# Minibinder mutations against Tahibacter glutaredoxin

The target is glutaredoxin from Tahibacter.

Target sequence: MRAKSIAAAILVLGLGFSFNGSAAPVTPAAPAATKAEAVTMYVMPQCGYCEKARDLLTQRGVPWSELDIVASPQAKQEFDKHGGRGTPLLVIGGEVMQGVDPARLDALLRSHGLVKN

Starting binder sequence: DEEEDEEVYAKMPFPVDDPEFRRRFRRVARRLRRLSPELHREFLEAMLEAESEEELYSVLDYHEFLLRRVERAA

A model of the two together, with the target as the first chain:
């Protein structure tokens, strides 16, 4: 019995020579490091009281990060997880404040050591 | 229904002296009731649970945004 042995399974040469020119994702690898602020504010473009919230934090010398729930699906997800009902929504040391109330803001900032007693 | 909307408006803990707010509230409530019963319930509940006048405006801004998304999908 003579069968032609067809060694046809020649894996010629890995086409995976896309070894160079790979634009490995580079900058910005560390935006998370800049988000170590104790206060996070969830905002959106049409937010009537976001400027008041910014002013209150600025007057108290408290830095904060902003997350736009329209521009970021992740921010929207976090907003919903916090039970957000509108913007601004502030998270201060892990505690949630819906909207902005100066007295509650001060109490939360104080209890988390972000301002003096 | 519209009667429920008006009852919630009358019960809000912070009277808002702004005729435009009242107009926006009614428009948002009416349109959410037709387009998304779930969002309509959430809207009314948020108005009753608000702890400041600023929170009331924040709830309005947010639900107007949600309305525009729902209306685009319809």
């Amino acid at each position: 019995m003579r069968a032609k042995s067809i060694a046809a399974a020649i894996l010629v040469l890995g086409l995976g020579f896309s070894f160079n020119g790979s634009a490995a994702p580079v900058t910005p690898a560390a935006p998370a490091a800049t988000k170590a602020e104790a206060v996070t504010m969830y905002v959106m473009p049409q937010c009537g009281y976001c400027e008041k919230a910014r002013d209150l934090l600025t007057q108290r010398g408290v830095p904060w990060s902003e997350l736009d729930i329209v521009a970021s699906p992740q921010a929207k997800q976090e907003f919903d997880k916090h039970g957000g009902r509108g913007t601004p929504l502030l998270v201060i040391g892990g505690e949630v404040m819906q909207g902005v109330d100066p007295a509650r803001l001060d109490a939360l900032l104080r209890s988390h050591g972000l301002v003096k007693n | 229904d519209e009667e429920e909307d008006e009852e919630v408006y009358a019960k809000m803990p912070f009277p808002v002296d702004d005729p435009e707010f009242r107009r926006r509230f009614r428009r948002v409530a009416r349109r959410l009731r037709r387009l998304s019963p779930e969002l309509h319930r959430e809207f009314l509940e948020a108005m009753l649970e608000a702890e400041s006048e600023e929170e009331l405006y924040s709830v309005l801004d947010y639900h107007e945004f949600l309305l525009r998304r729902v209306e685009r999908a319809a």

All structures here are computed, and every gain, loss or tie in binding is a prediction rather than a measurement.

## Round 1: Glu55 to Lys, Arg68 to Gln

Mutating binder Glu55 to Lys and Arg68 to Gln gives a predicted interface likely worse than that of the starting design, which remains the current lead. Glu55, on helix 4, forms a salt bridge with target Arg85 and rests against target Gln98, while Arg68 only grazes target Gln46. The variant has no reliable pose. Lysine may be repelled by the arginine, though the two mutations cannot be separated.

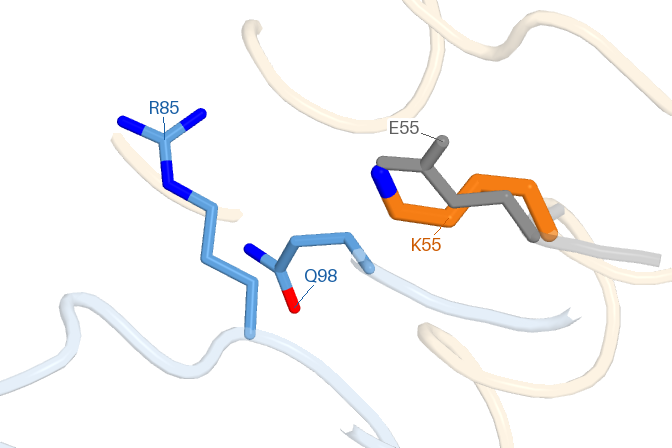
Glu55 to Lys beside target Arg85 and Gln98, with the old side chain gray, the new one orange and target residues blue. In every panel, a dashed line is a polar contact in that particular model; the discussion ignores those that don't recur across predictions.

## Round 2: Glu54 to Lys, Tyr62 to His

With Glu54 to Lys and Tyr62 to His, the binder is predicted to bind worse, and neither is kept. Glu54 pairs with target Lys52 and lies against target Tyr49 and Val100. Tyr62 nestles among target Met44, Ile69, Lys76, Phe79, Arg85 and Gly86, and hydrogen bonds to that lysine. The model cannot place the variant with confidence. Either the charge reversal or the smaller ring could be responsible.

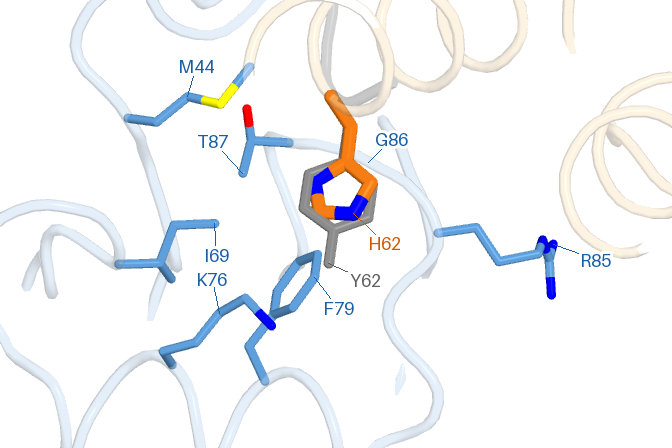
Tyr62 to His, laid onto the earlier pose, among target Met44, Ile69, Lys76, Phe79 and Arg85.

## Round 3: Tyr62 to His, Arg69 to Leu

The computed verdict on Tyr62 to His with Arg69 to Leu is weaker binding, so the current lead stands. No dependable pose emerges. Binder Arg69 has no steady target contact to lose, which points to the histidine. It probably fills the Tyr62 pocket less well and may not reach target Lys76.

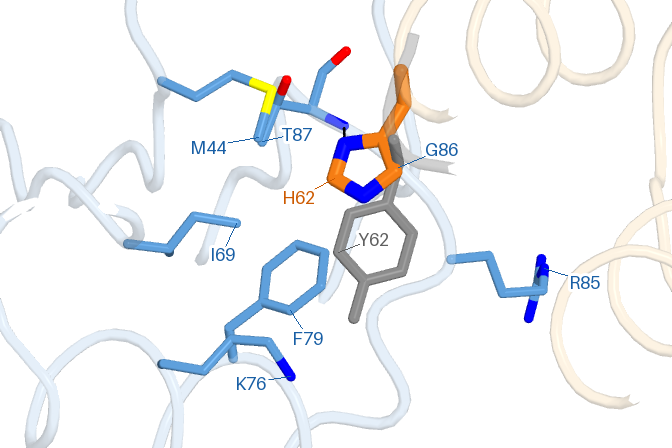
Tyr62 to His with target Met44, Ile69, Lys76, Phe79 and Arg85.

## Round 4: Tyr62 to Phe

Per the model, Tyr62 to Phe probably impairs recognition of the target, and it is dropped. Phenylalanine keeps the ring and removes only the hydroxyl, yet the binder's placement becomes uncertain. This single mutation suggests that the hydrogen bond to target Lys76 matters alongside the packing, which also fits both histidine variants.

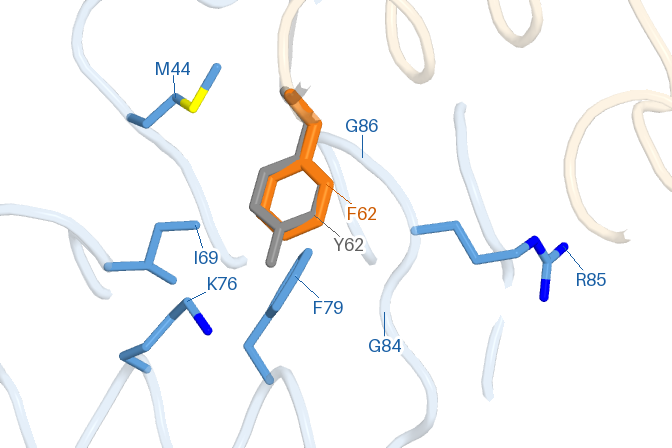
Tyr62 to Phe with target Met44, Ile69, Lys76, Phe79 and Arg85.

## Round 5: Glu54 to Asp

For Glu54 to Asp, predicted affinity falls below that of the current lead, which stays. Aspartate retains the charge but is one methylene shorter, and the variant finds no convincing pose. Position 54 seems to need glutamate's length to reach target Lys52 while lying against target Tyr49 and Val100. Aspartate is also less favorable in a helix.

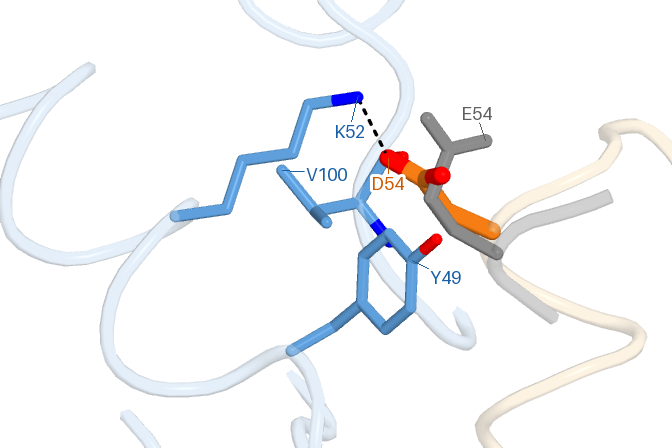
Glu54 to Asp beside target Tyr49, Lys52 and Val100.

## Round 6: Glu55 to Leu, Arg69 to Lys

Glu55 to Leu with Arg69 to Lys leaves modelled binding about flat, and the pair is not adopted. Leu55 still packs against target Gln98 but gives up the salt bridge to target Arg85. Binder Lys69, like the arginine, makes no lasting contact. The bridge therefore looks dispensable, and the result of round 1 may owe more to adding a positive charge than to losing a negative one.

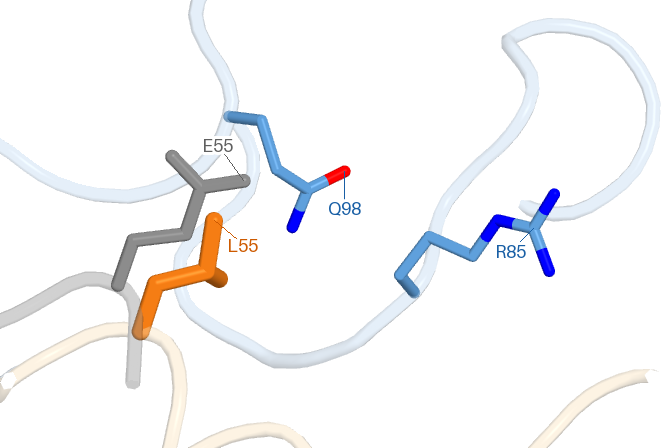
Glu55 to Leu beside target Arg85 and Gln98.

## Round 7: Asp61 to Asn

Asp61 to Asn yields a predicted interface roughly as good as the current lead's and is not carried forward. Asp61 hydrogen bonds to the backbone of target Gly48, whereas Asn61 bonds to the backbone of target Arg85 in a different pose. The tie therefore does not make the two interchangeable. The acid may help fix the binder's orientation.

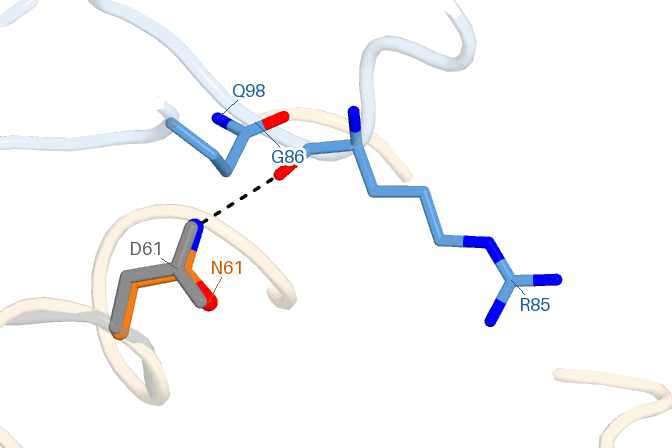
Asp61 to Asn, with the old binder laid onto the new pose, near target Arg85, Gly86 and Gln98.

## Round 8: Ser58 to Tyr, Arg69 to Lys

The variant with Ser58 to Tyr and Arg69 to Lys is expected to bind worse and is set aside. Ser58 hydrogen bonds to the backbone of target Thr87, and the variant has no trustworthy pose. Because binder Lys69 was tolerated in round 6, the tyrosine is the likelier cause. A serine this close to the target's main chain probably leaves no room for a ring.

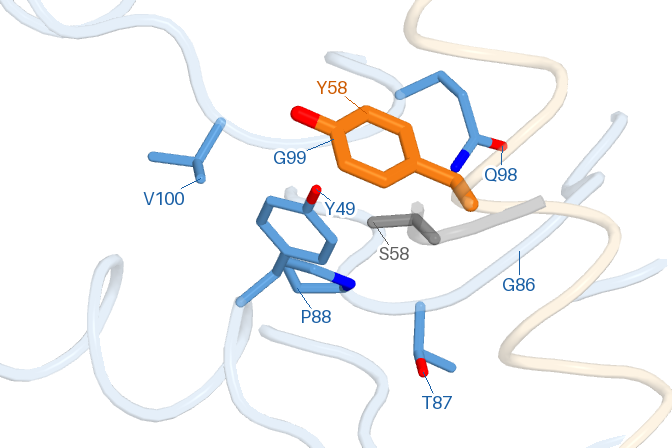
Ser58 to Tyr near target Tyr49, Thr87, Pro88 and Val100.

## Round 9: Glu49 to Leu, Asp61 to Met

Predicted binding worsens with binder Glu49 to Leu and Asp61 to Met, leaving the current lead in place. Glu49, on helix 3, forms a salt bridge with target Arg85, and Asp61 holds the backbone of target Gly48. Neither hydrophobic replacement can reproduce those polar contacts, and the pose is unresolved. Which loss matters more is unclear.

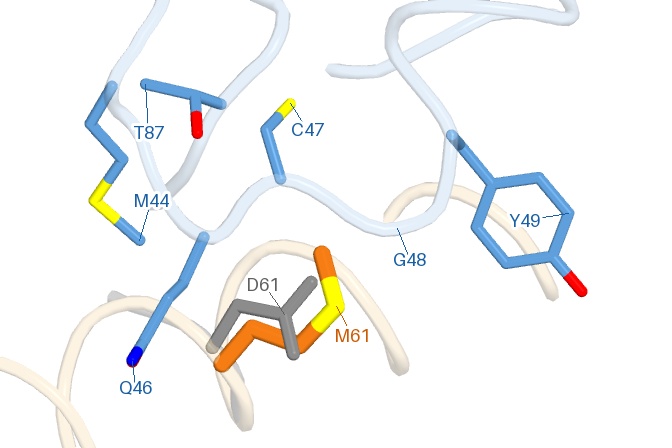
Asp61 to Met, laid onto the earlier pose, near target Gln46, Cys47, Gly48 and Tyr49.

## Round 10: Tyr57 to Phe, Asp61 to Leu

The model indicates that Tyr57 to Phe with Asp61 to Leu probably harms recognition, so both are discarded. No reliable pose is found. Phenylalanine could in principle keep Tyr57's packing against target Tyr49, but leucine cannot hydrogen bond to target Gly48. Together with round 9, this suggests that position 61 prefers a polar group, although neither round isolates it.

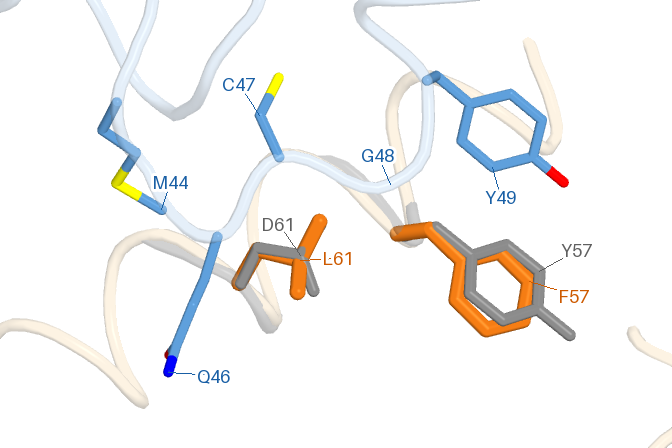
Asp61 to Leu and Tyr57 to Phe, laid onto the earlier pose, near target Cys47, Gly48 and Tyr49.

## Round 11: Ser58 to Asp, Arg68 to Tyr

With Ser58 to Asp and Arg68 to Tyr, computed affinity decreases, and the current lead is unchanged. The binder again cannot be positioned with confidence. Aspartate would put a larger, charged group where serine meets the backbone of target Thr87, which is plausibly costly. Arg68 only brushes target Gln46, but its replacement may contribute too.

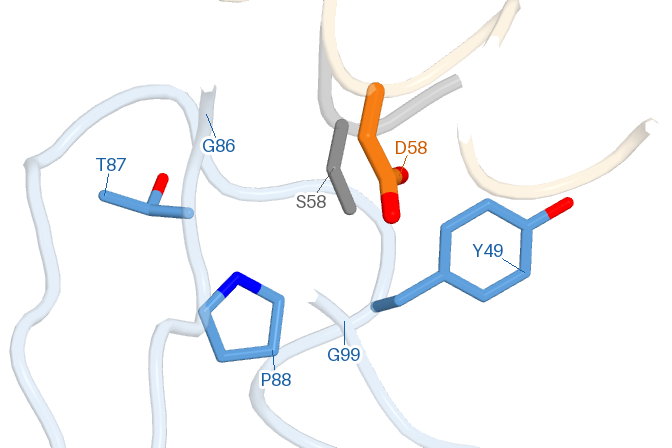
Ser58 to Asp near target Tyr49, Gly86, Thr87 and Pro88.

## Round 12: Glu49 to Gln, Arg69 to Met

Binder Glu49 to Gln with Arg69 to Met keeps predicted binding about level and is not retained. Gln49 trades the salt bridge with target Arg85 for a faint contact. Met69 grazes target Val70, and binder Phe65 gains packing against target Gln46. Either this bridge contributes little or the small gains offset its loss.

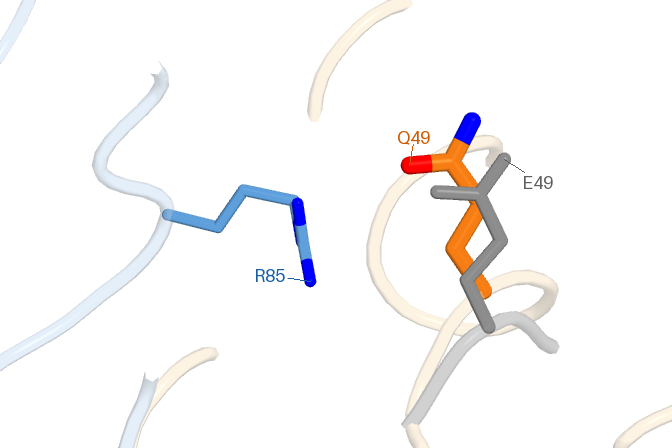
Glu49 to Gln beside target Arg85.

## Round 13: Glu49 to Gln, Tyr57 to Arg

Binder Glu49 to Gln with Tyr57 to Arg gives a modelled interface likely poorer than the current lead's, so the pair is dropped. The variant has no settled pose. Since Gln49 was tolerated in round 12, suspicion falls on Arg57. It replaces the ring against target Tyr49 with a positive charge, which may be unwelcome on a target helix that also carries Lys52.

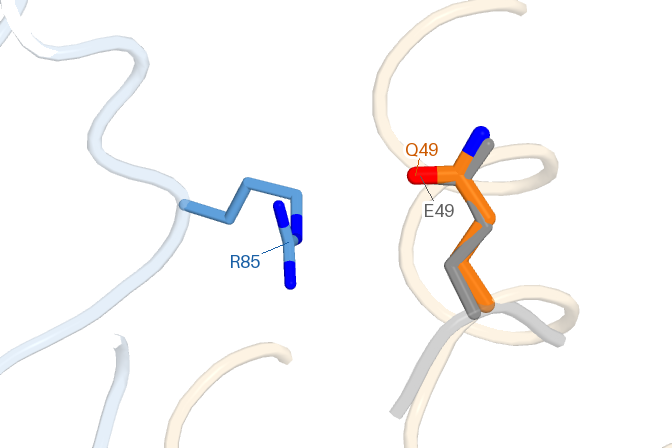
Glu49 to Gln with target Arg85.

## Round 14: Ser58 to Arg, Phe65 to Trp

The Ser58 to Arg and Phe65 to Trp variant is predicted to bind less well and is not kept. Ser58 meets the backbone of target Thr87, and Phe65 covers target Met44 and Val70. Both replacements add bulk, and no clear pose results. Every larger residue tried at 58 accompanies a predicted loss, suggesting a tight site, though always alongside another mutation.

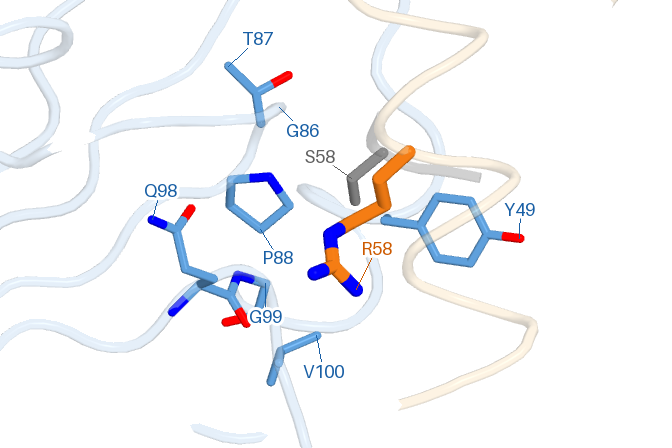
Ser58 to Arg near target Tyr49, Thr87, Pro88 and Val100.

## Round 15: Val59 to Tyr

Val59 to Tyr improves predicted binding by a large margin and becomes the current lead. Valine touches only target Arg85, while tyrosine spans both that residue and target Gln98. A broad ring suits their flat guanidinium and amide groups, which probably explains the gain.

Nearby contacts also shift. Binder Asp61 now packs against target Gln46, Glu55 loses its salt bridge and most of its contact with target Gln98, and Tyr57 slips away from target Tyr49. The single mutation more than compensates for these losses.

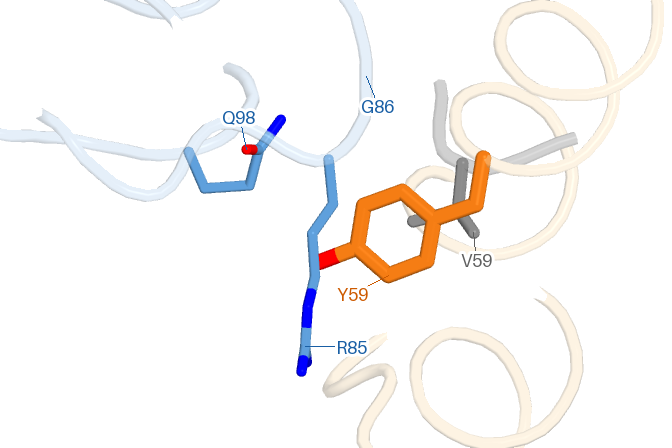
Val59 to Tyr beside target Arg85, Gly86 and Gln98.

## Round 16: Glu55 to Gln, Asp61 to Glu

Per the model, Glu55 to Gln with Asp61 to Glu probably enhances recognition, and both join Tyr59 in the current lead. Where Glu55 only skims target Gln98, Gln55 hydrogen bonds to its backbone, a role suited to an amide that can both donate and accept. Glu61 exchanges aspartate's packing on target Gln46 for a renewed bond to the backbone of target Gly48, perhaps through its longer reach.

Binder Glu54 also gains a bond to the backbone of target Val100, and Tyr62 picks up packing on target Met44. The credit belongs to the pair.

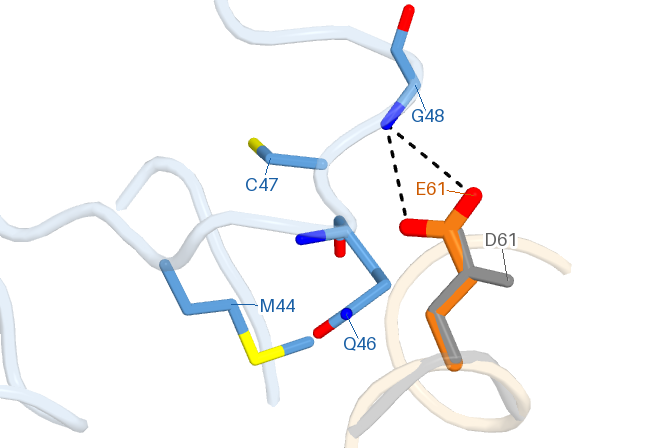
Asp61 to Glu near target Met44, Gln46, Cys47 and Gly48.

## Round 17: Leu66 to Phe

Leu66 to Phe lowers expected affinity relative to the current lead and is left out. Leucine lightly touches target Lys76, but phenylalanine makes no steady contact. Binder Phe65 gains packing on target Pro45, while Ser58 loses its bond to the backbone of target Thr87. The ring may nudge helix 4 out of position without adding anything itself.

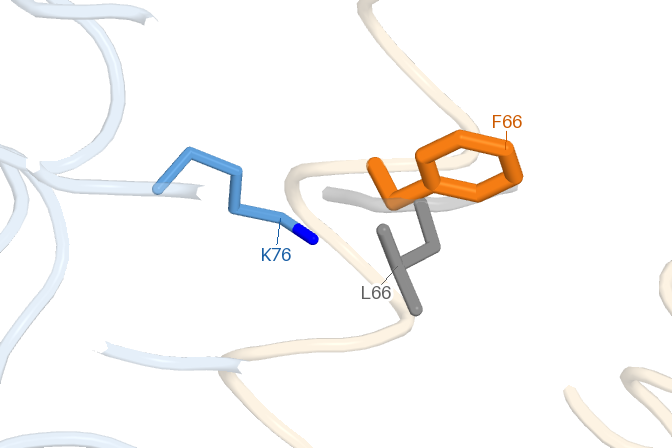
Leu66 to Phe near target Lys76.

## Round 18: Tyr57 to Glu, Phe65 to Met

Predicted binding goes up with Tyr57 to Glu and Phe65 to Met, and both enter the current lead. Glu57 packs against target Tyr49, which Tyr57 now scarcely reaches. Met65 keeps phenylalanine's contacts with target Met44 and Val70. Binder Glu61 adds packing on target Cys47, and binder Arg69 gains a hydrogen bond to the backbone of target Ile69.

Flexible methionine may let the helix settle closer, and an acid at 57 would fit the poor showing of arginine there. Neither mutation is tested alone.

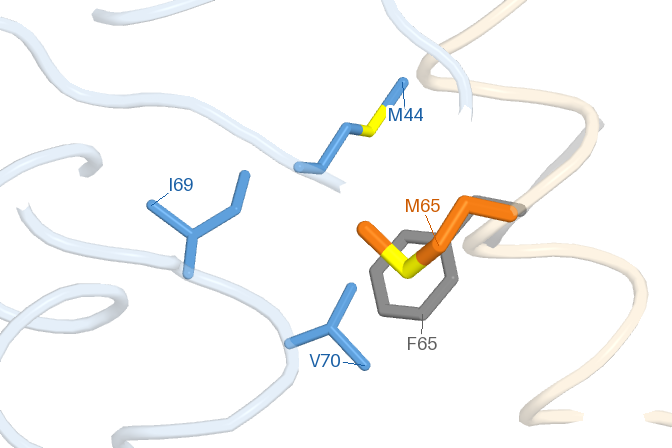
Phe65 to Met beside target Met44, Ile69 and Val70.

## The resulting design

The best design overall comes from round 18 and carries Gln55, Glu57, Tyr59, Glu61 and Met65. Its interface is modelled with confidence, and it is predicted to bind far better than the starting design.

Final binder sequence: DEEEDEEVYAKMPFPVDDPEFRRRFRRVARRLRRLSPELHREFLEAMLEAESEEQLESYLEYHEMLLRRVERAA

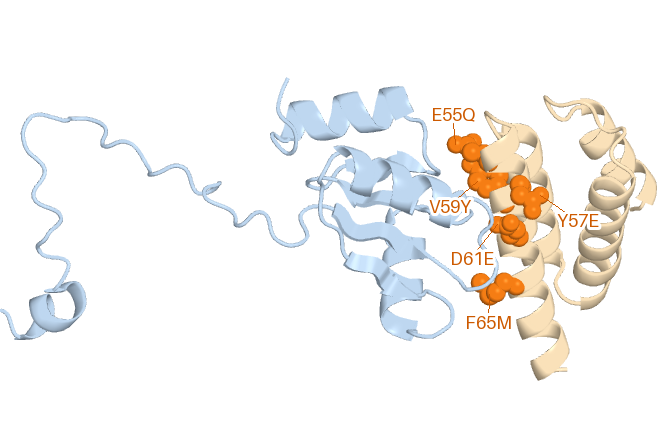
The final complex, with the target pale blue, the binder pale orange and side chains that differ from the start as orange spheres.

## What the target wants from a binder

The predictions favor one helix that combines side-chain packing with hydrogen bonds to the target's backbone. Single mutations give the clearest guidance. Binder position 62 favors tyrosine, with its ring in the pocket lined by target Met44, Ile69 and Phe79 and its hydroxyl at target Lys76. Position 54 favors glutamate to reach target Lys52. Position 59 favors tyrosine across target Arg85 and Gln98, the one large predicted gain.

Paired mutations support, less firmly, a small serine at binder position 58, glutamine at 55 and glutamate at 61, which bond to the backbones of target Thr87, Gln98 and Gly48 respectively. They also favor glutamate at 57 against target Tyr49 and methionine at 65 over target Met44 and Val70. Helix 3 flanks target Arg85 with binder Ala46 and Glu49, although that salt bridge appears negotiable. Binder Arg69 adds a backbone bond but sits near the like charge of target Lys76.

The predictions argue against shortening binder Glu54, removing the Tyr62 hydroxyl or putting phenylalanine at 66. More tentatively, they disfavor bulk at 58, hydrophobic residues at 61 and positive charges at 54, 55 or 57.